# Mutating a minibinder against an Enterococcus GHKL domain

One isoleucine on a strand of the target offers a binder two kinds of grip: a greasy side chain to lean on and a backbone to hydrogen-bond with. The target is a GHKL domain-containing protein from Enterococcus, and the design is a 69-residue minibinder. Every structure and binding effect described here is computed, not measured.

Target: MVLIKSMNYSGLKDYSLEAIDDARHNPLKRIGDPAVRGLFYHFMEKANQSGVSYDIQVLNIINNIKADYIDVLRLLSIALNNAIEHCDKTRKEVPVSITINQTNERFYFKIENPADMSSTSLSKLMKRGSSMKKNGGLGLYNFSKITDKYLNANYGIKYLKRTKMFVLELAIYEKSISKIV

Starting binder: MTEADAELRRRGWRIDPDGSYYSPDDDPEAFKNPEAQIRKLERRLAQTDDPEERAKLERAIARLRAKLA

This is the structural model for those sequences.
Amino acid sequence: MVLIKSMNYSGLKDYSLEAIDDARHNPLKRIGDPAVRGLFYHFMEKANQSGVSYDIQVLNIINNIKADYIDVLRLLSIALNNAIEHCDKTRKEVPVSITINQTNERFYFKIENPADMSSTSLSKLMKRGSSMKKNGGLGLYNFSKITDKYLNANYGIKYLKRTKMFVLELAIYEKSISKIV
Amino acid sequence: MTEADAELRRRGWRIDPDGSYYSPDDDPEAFKNPEAQIRKLERRLAQTDDPEERAKLERAIARLRAKLA
Repeated sequence: MVLIKSMNYSGLKDYSLEAIDDARHNPLKRIGDPAVRGLFYHFMEKANQSGVSYDIQVLNIINNIKADYIDVLRLLSIALNNAIEHCDKTRKEVPVSITINQTNERFYFKIENPADMSSTSLSKLMKRGSSMKKNGGLGLYNFSKITDKYLNANYGIKYLKRTKMFVLELAIYEKSISKIV
Repeated sequence: MTEADAELRRRGWRIDPDGSYYSPDDDPEAFKNPEAQIRKLERRLAQTDDPEERAKLERAIARLRAKLA
């Protein structure tokens, strides 16, 4: 595992994106797919505009996820937008924390954000057709429906009241558990 | 228990006394646990009316149960 220190990209606004992409210390360079990498650049732009701090760790080179390409983009887009939309901005010292990794066994994605959530707020996020923004925001209901298409995909969602952290995890495995000998 | 809490529990969510919430399969590492996978597939089966999807889910559940030793 190569550990790359996460960077606060808000301080790099004056650098060209090409110079950042060439930098040895750019964690997004390890994401091989340009569209997926573009989602993270869009997330960083939205987070900066919204006053949301973030920490991104890419633990291995990301390549060849075993699911439909568009579905992967949708899943990641939903998760990234959810974190910004529901981030507790009064806790500026607690960043949105993203971990992404691919091994021979699986693709793994985790996102954590500070949040002040009640059971009513979480139920609303999981309702069909609820809480869609005018710009086409997607709810966690849609996230669950997409993952349910895959026998080789699992997700976990939790809210930890003690730390007031919302956590979403996604794993997409190379093989379905039902097909493993 | 609130109305929202009751709905979450009906959907299989766990709600702790301290107010924490966990999705029914809150550990994506649970993929290695056949019993957790069976629970996930049974929930999908309860929500699926399409005969082809139901047959697919039933076959997957049967294979997982056969592997429980």

That isoleucine is I157. The binder's S23 and Y21 pair with the backbones of target I157 and Y159, while its helices reach the surface on either side. Mutations are always in the binder, and each mutant is compared with the baseline, the best design so far.

## S20T/K67F

Binder S20 and K67 hydrogen-bond to the backbones of target K161 and S178, respectively. The predicted outcome of S20T/K67F is a large loss of binding. The mutant finds no reliable docking position, so contacts cannot explain the loss, although phenylalanine's side chain could not supply lysine's hydrogen bond.

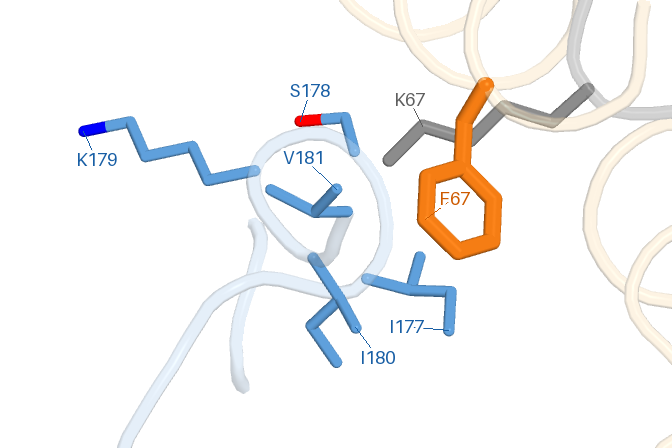
K67F, laid onto the earlier pose near target S178 and V181, with the old side chain gray, the new one orange and target residues blue. These views use one predicted model apiece and draw its polar contacts as dashes; the text counts only contacts that most of the models share.

## S23L/R44M

S23 holds target I157, and R44, in helix 3, forms a salt bridge with target D148 and hydrogen bonds to nearby backbone. When S23L/R44M is introduced, the modelled complex is weaker. L23 keeps only the backbone pairing, and M44 rests on target L151. Binder D26 gains bonds to the target strand, but these apparently do not repay the polar contacts lost.

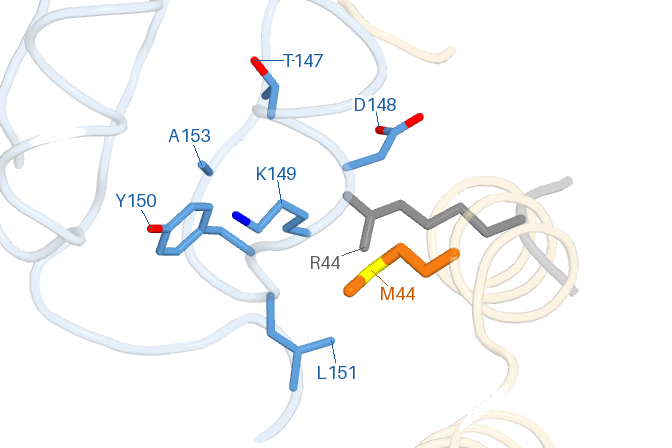
R44M beside target D148, Y150 and L151.

## L8F/D25N

L8, in helix 1, lies against target S119 and S123, while loop residue D25 grazes target Y155 and G156. With L8F/D25N applied, predicted binding is reduced. F8 shifts toward target L122 and M126, and N25 remains peripheral. Helix 3 loses its bonds to target N154 and its salt bridge, suggesting that the whole binder sits less well.

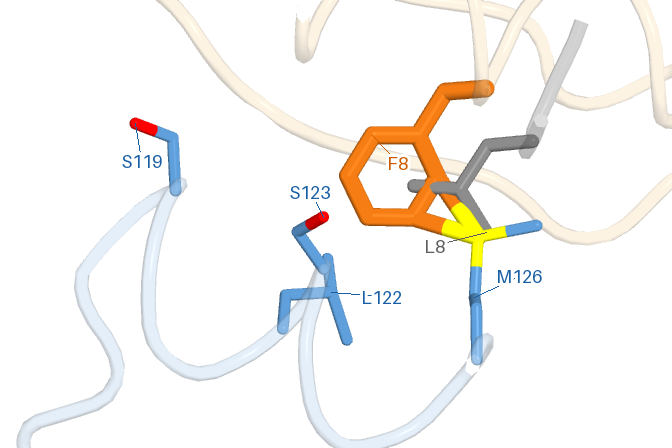
L8F among target S119, L122, S123 and M126.

## Q37N/L57F

Q37 hydrogen-bonds to target N154 and touches I177; L57, in helix 4, only brushes target L151. For Q37N/L57F, computed affinity stays about level, and the baseline is kept. The shorter N37 loses its hold, while F57 settles on L151. Elsewhere, binder D26 gains a salt bridge and E29 loses one, so gains and losses may cancel.

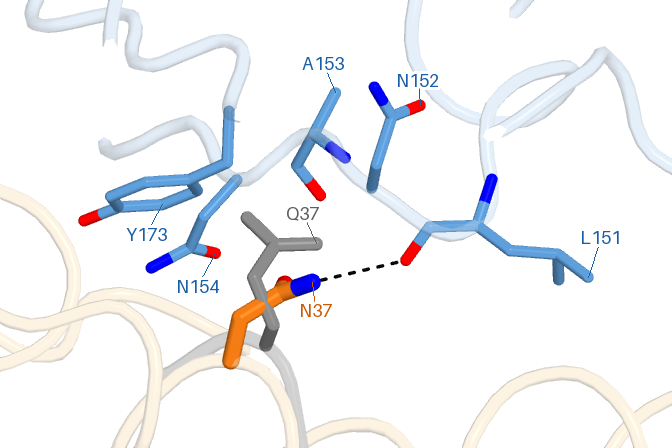
Q37N near target N152, N154 and Y173, with the old binder laid onto the new pose.

## T2L/F31Y

T2 skims target S119, and F31, in helix 2, nestles among target N152, Y173, S176, I177 and I180. The predicted outcome of T2L/F31Y is a gain in binding, and this mutant becomes the baseline. Y31 keeps most of the packing, adds N154 and hydrogen-bonds to the backbones of target K175 and I177. Since L2 makes no lasting contact, tyrosine's hydroxyl is the likelier cause, though the mutations are not separated.

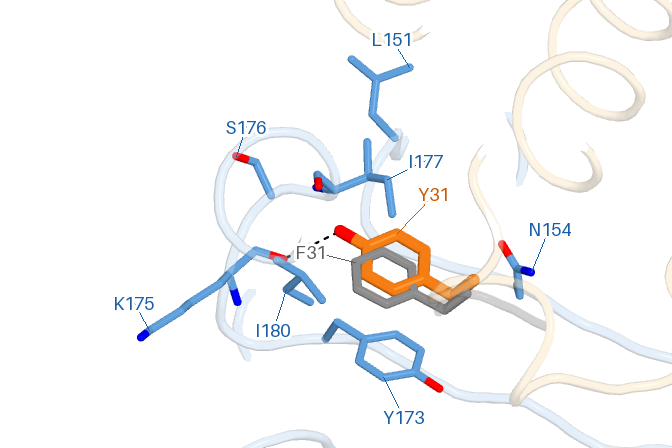
F31Y among target Y173, K175, I177 and I180.

## E7W/D25E

E7, in helix 1, has no stable target contact, and D25 sits at the margin by target Y155. When E7W/D25E is introduced, the complex is predicted to be weaker. W7 covers target S123, M126 and K127, but E25 makes no lasting contact, and binder Y31 and P34 lose packing. That distant loosening may outweigh the added surface.

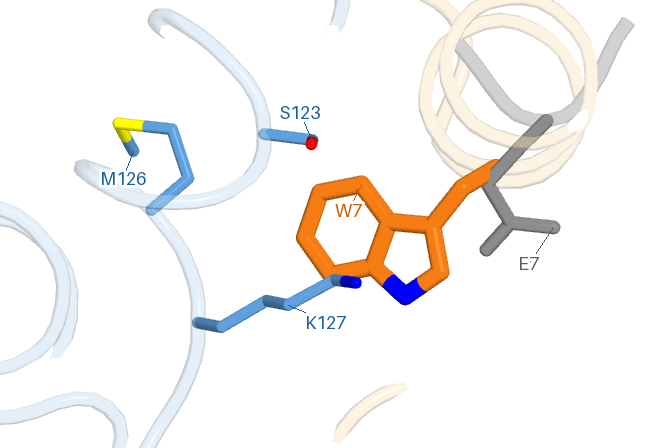
E7W beside target S123, M126 and K127.

## S20D/K56R

S20 bonds to the backbone of target K161, while K56 bonds to that of target K149 and lies on L151. With S20D/K56R applied, modelled binding is sharply reduced. D20 keeps its bond and touches target L160, which binder Y22 releases; R56 loses its bond. Placing a charge against leucine in place of an aromatic ring is plausibly part of the cost.

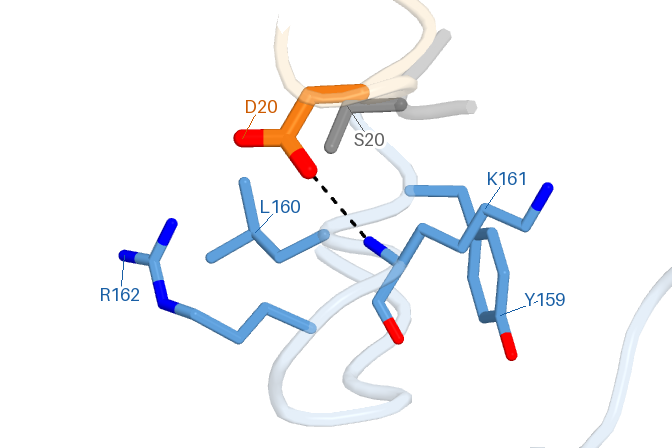
S20D near target L160 and K161.

## E7W/D26E

E7 lacks a firm partner, and loop residue D26 lightly touches target G156 to K158 and E169. For E7W/D26E, predicted affinity falls. W7 lands as before, but E26 moves to target N154 and the pose shifts. Binder P28 loses target E169 and Y173, and E29 loses its salt bridge with target R106, so dislodging helix 2 is a likely cost.

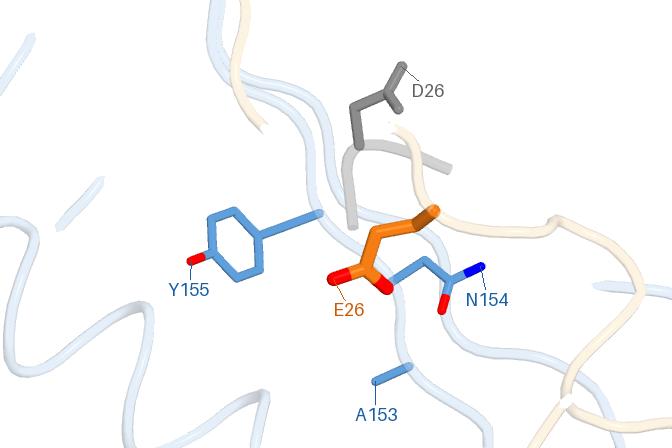
D26E near target N154 and Y155, with the old binder laid onto the new pose.

## R11M/L41F

R11, in helix 1, makes only glancing contact with target S123, M126 and K127, as does L41, in helix 3, with target L151. The computed outcome of R11M/L41F is a gain in binding, and both mutations join T2L/F31Y in the baseline. M11 lies against M126 and F41 against L151. Each gives a hydrophobic target residue a matching partner without breaking other contacts, so either or both may help.

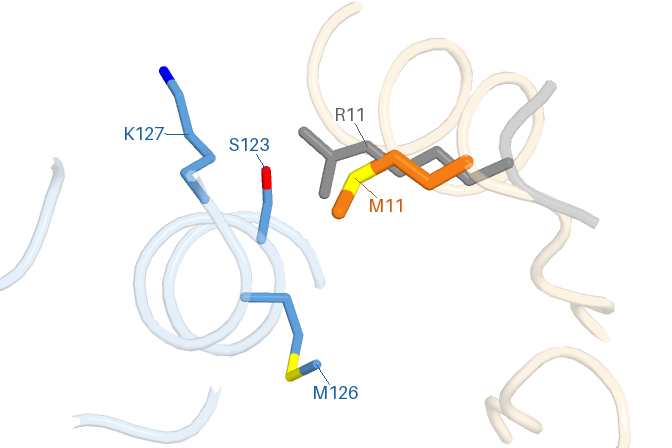
R11M beside target S123, M126 and K127.

## S20D/D25E

S20 still bonds to the backbone of target K161, and D25 skirts target Y155 and G156. When S20D/D25E is introduced, the modelled complex is weaker. D20 again touches target L160 while binder Y22 loses it. E25 bonds to the Y155 backbone but approaches target D148, where like charges probably repel.

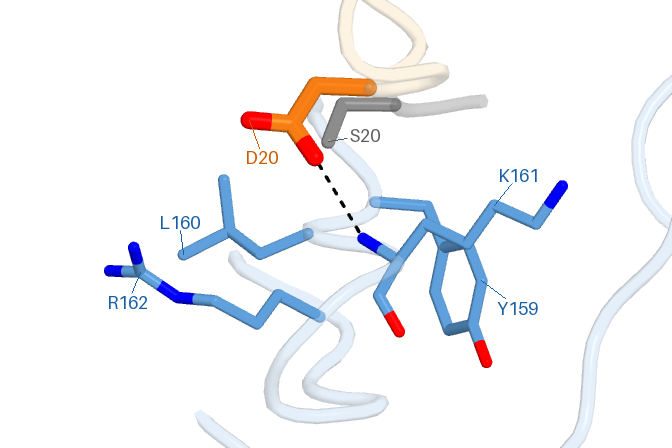
S20D next to target Y159, L160 and K161.

## G19D/Y31I

G19, in strand 2, just reaches target K161, and Y31 packs and hydrogen-bonds between target Y173 and I177. With G19D/Y31I applied, binding is expected to be greatly reduced. No dependable pose emerges to explain why. Isoleucine lacks both ring and hydroxyl, and aspartate may strain a backbone shaped around glycine.

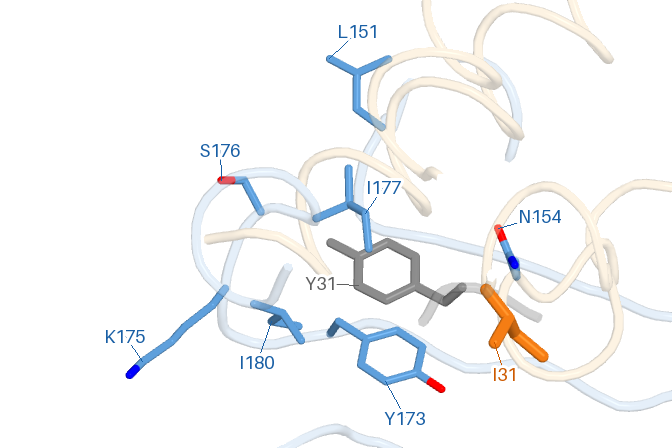
Y31I, laid onto the earlier pose among target Y173, K175 and I177.

## A4V/Y31F

A4 fits against target S119 and T120, and Y31 bonds to the backbones of target K175 and I177. For A4V/Y31F, predicted affinity falls steeply. F31 loses those bonds and its contacts with target N152 and I180, again suggesting that the hydroxyl matters. The branched V4 may share the blame, since it loses T120 and neighboring L8 loses target S123.

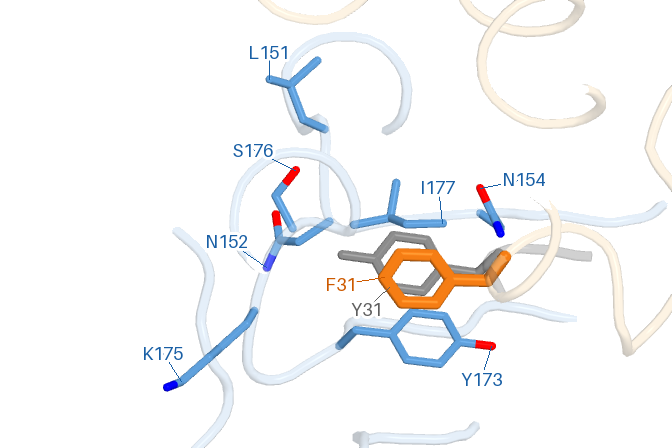
Y31F among target N154, Y173, K175 and I177.

## P34E/E53R

P34, in helix 3, rests on target V181, while E53, in helix 4, is at the fringe of target D148. The predicted outcome of P34E/E53R is a large loss of binding. E34 gives up the hydrophobic contact, and R53 comes close to target K145. Repulsion between these positive charges and the loss of proline's rigidity are both plausible causes.

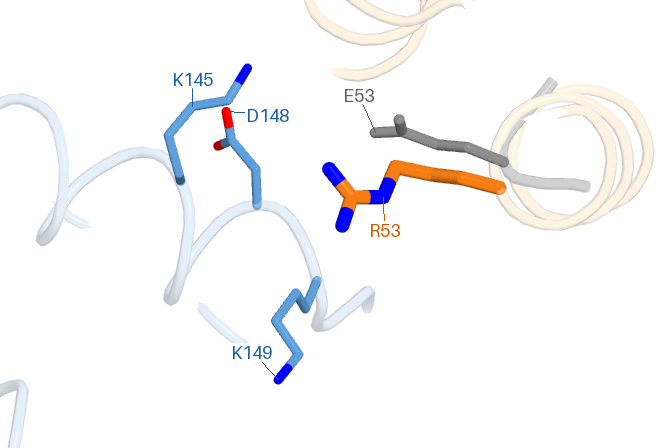
E53R near target K145, D148 and K149.

## A4E/A60E

A4 sits against target S119 and T120, and A60, in helix 4, against target L151. When A4E/A60E is introduced, the computed complex is weaker. E4 adds hydrogen bonds to both its neighbors on the target, but E60 presses a charge against leucine, probably at the cost of shedding water. Binder Y31 also loses its bond to target I177.

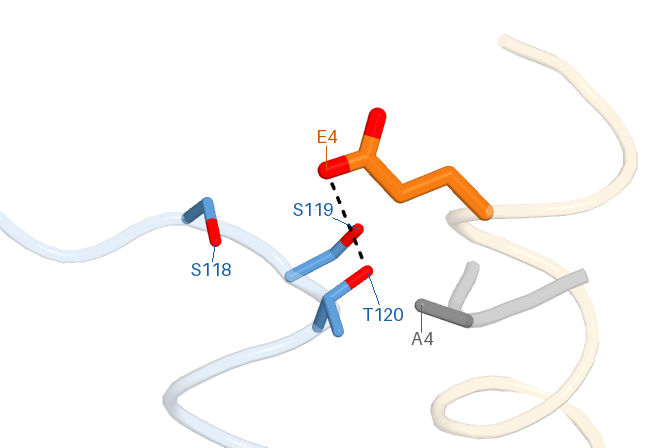
A4E beside target S119 and T120.

## D25S/K40Y

D25 lies loosely by target Y155 and G156, while K40 hydrogen-bonds to target N154 and the A153 backbone. With D25S/K40Y applied, predicted binding is reduced. S25 changes little. Y40 trades lysine's bonds for one to the Y155 backbone and leans on N154, which binder Y31 releases. Binder K32 also nears target R106, a likely repulsion.

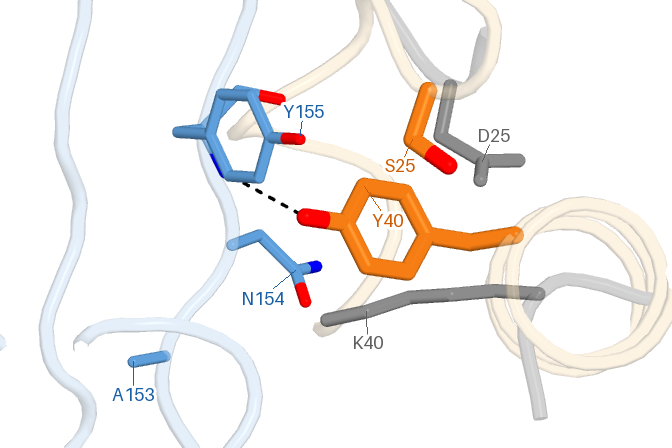
K40Y and D25S near target A153, N154 and Y155.

## G19H/K40N

G19 borders target K161, and K40 reaches target A153 and N154. For G19H/K40N, modelled affinity falls sharply. H19 gains nothing, and N40 appears too short to keep lysine's bonds; binder Y31 and P34 also lose contacts. As with G19D, replacing glycine may itself be costly.

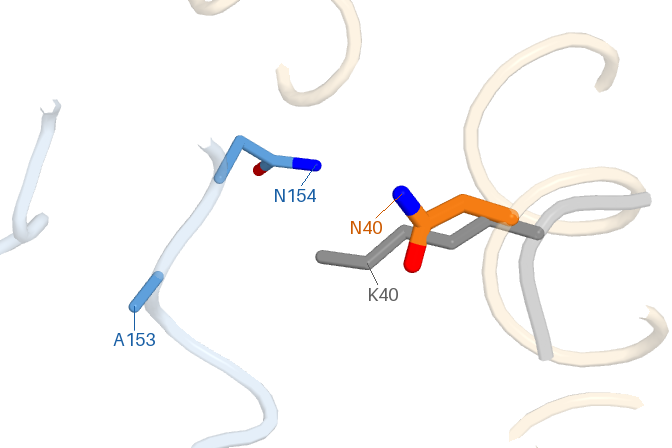
K40N near target A153 and N154.

## P34V/L57D

P34 touches target V181, and L57 lies at the edge of target L151. The predicted outcome of P34V/L57D is a large loss of binding. V34 keeps its contact, but D57 has no stable partner, binder Y31 loses its bond to target I177, and Q37 its bond to target N154. Removing proline or putting a charge at a hydrophobic position may unsettle the helices.

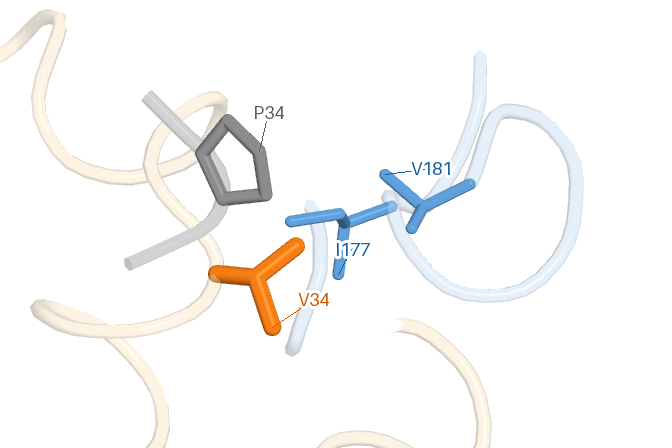
P34V beside target I177 and V181.

## The resulting design

The best design carries T2L/F31Y/R11M/L41F. It is predicted to bind far better than the start, with a confidently modelled interface.

Final binder: MLEADAELRRMGWRIDPDGSYYSPDDDPEAYKNPEAQIRKFERRLAQTDDPEERAKLERAIARLRAKLA

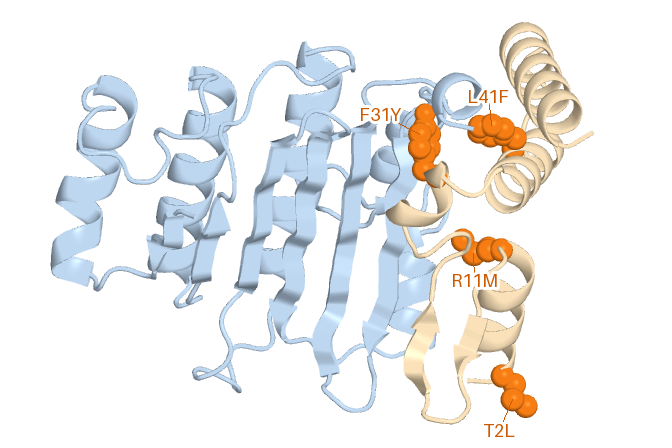
The final complex, with the target pale blue, the binder pale orange and the changed side chains as orange spheres.

## What this target wants

The predictions favor a binder that pairs with the target strand at I157 and Y159, through S23 and Y21, and covers the hydrophobic residues around it. Binder L8, M11 and W13 cover target L122 and M126 between them, Y22 covers target L160, and F41 and A60 meet target L151. At position 31 they favor tyrosine, whose ring packs among target Y173, I177 and I180 while its hydroxyl can reach the backbone.

Polar contacts appear to need reach and matching charge: binder K40 with target N154, R44 with D148, E29 with R106 and K32 with E105. The predictions also favor keeping alanine at 4, glycine at 19, serine at 20 and proline at 34.

They disfavor acidic side chains against target L151 or L160, like charges near target D148 or K145, and new contacts that come at the expense of those made by Y31. Because every mutant carries two mutations, these preferences for single positions remain inferences.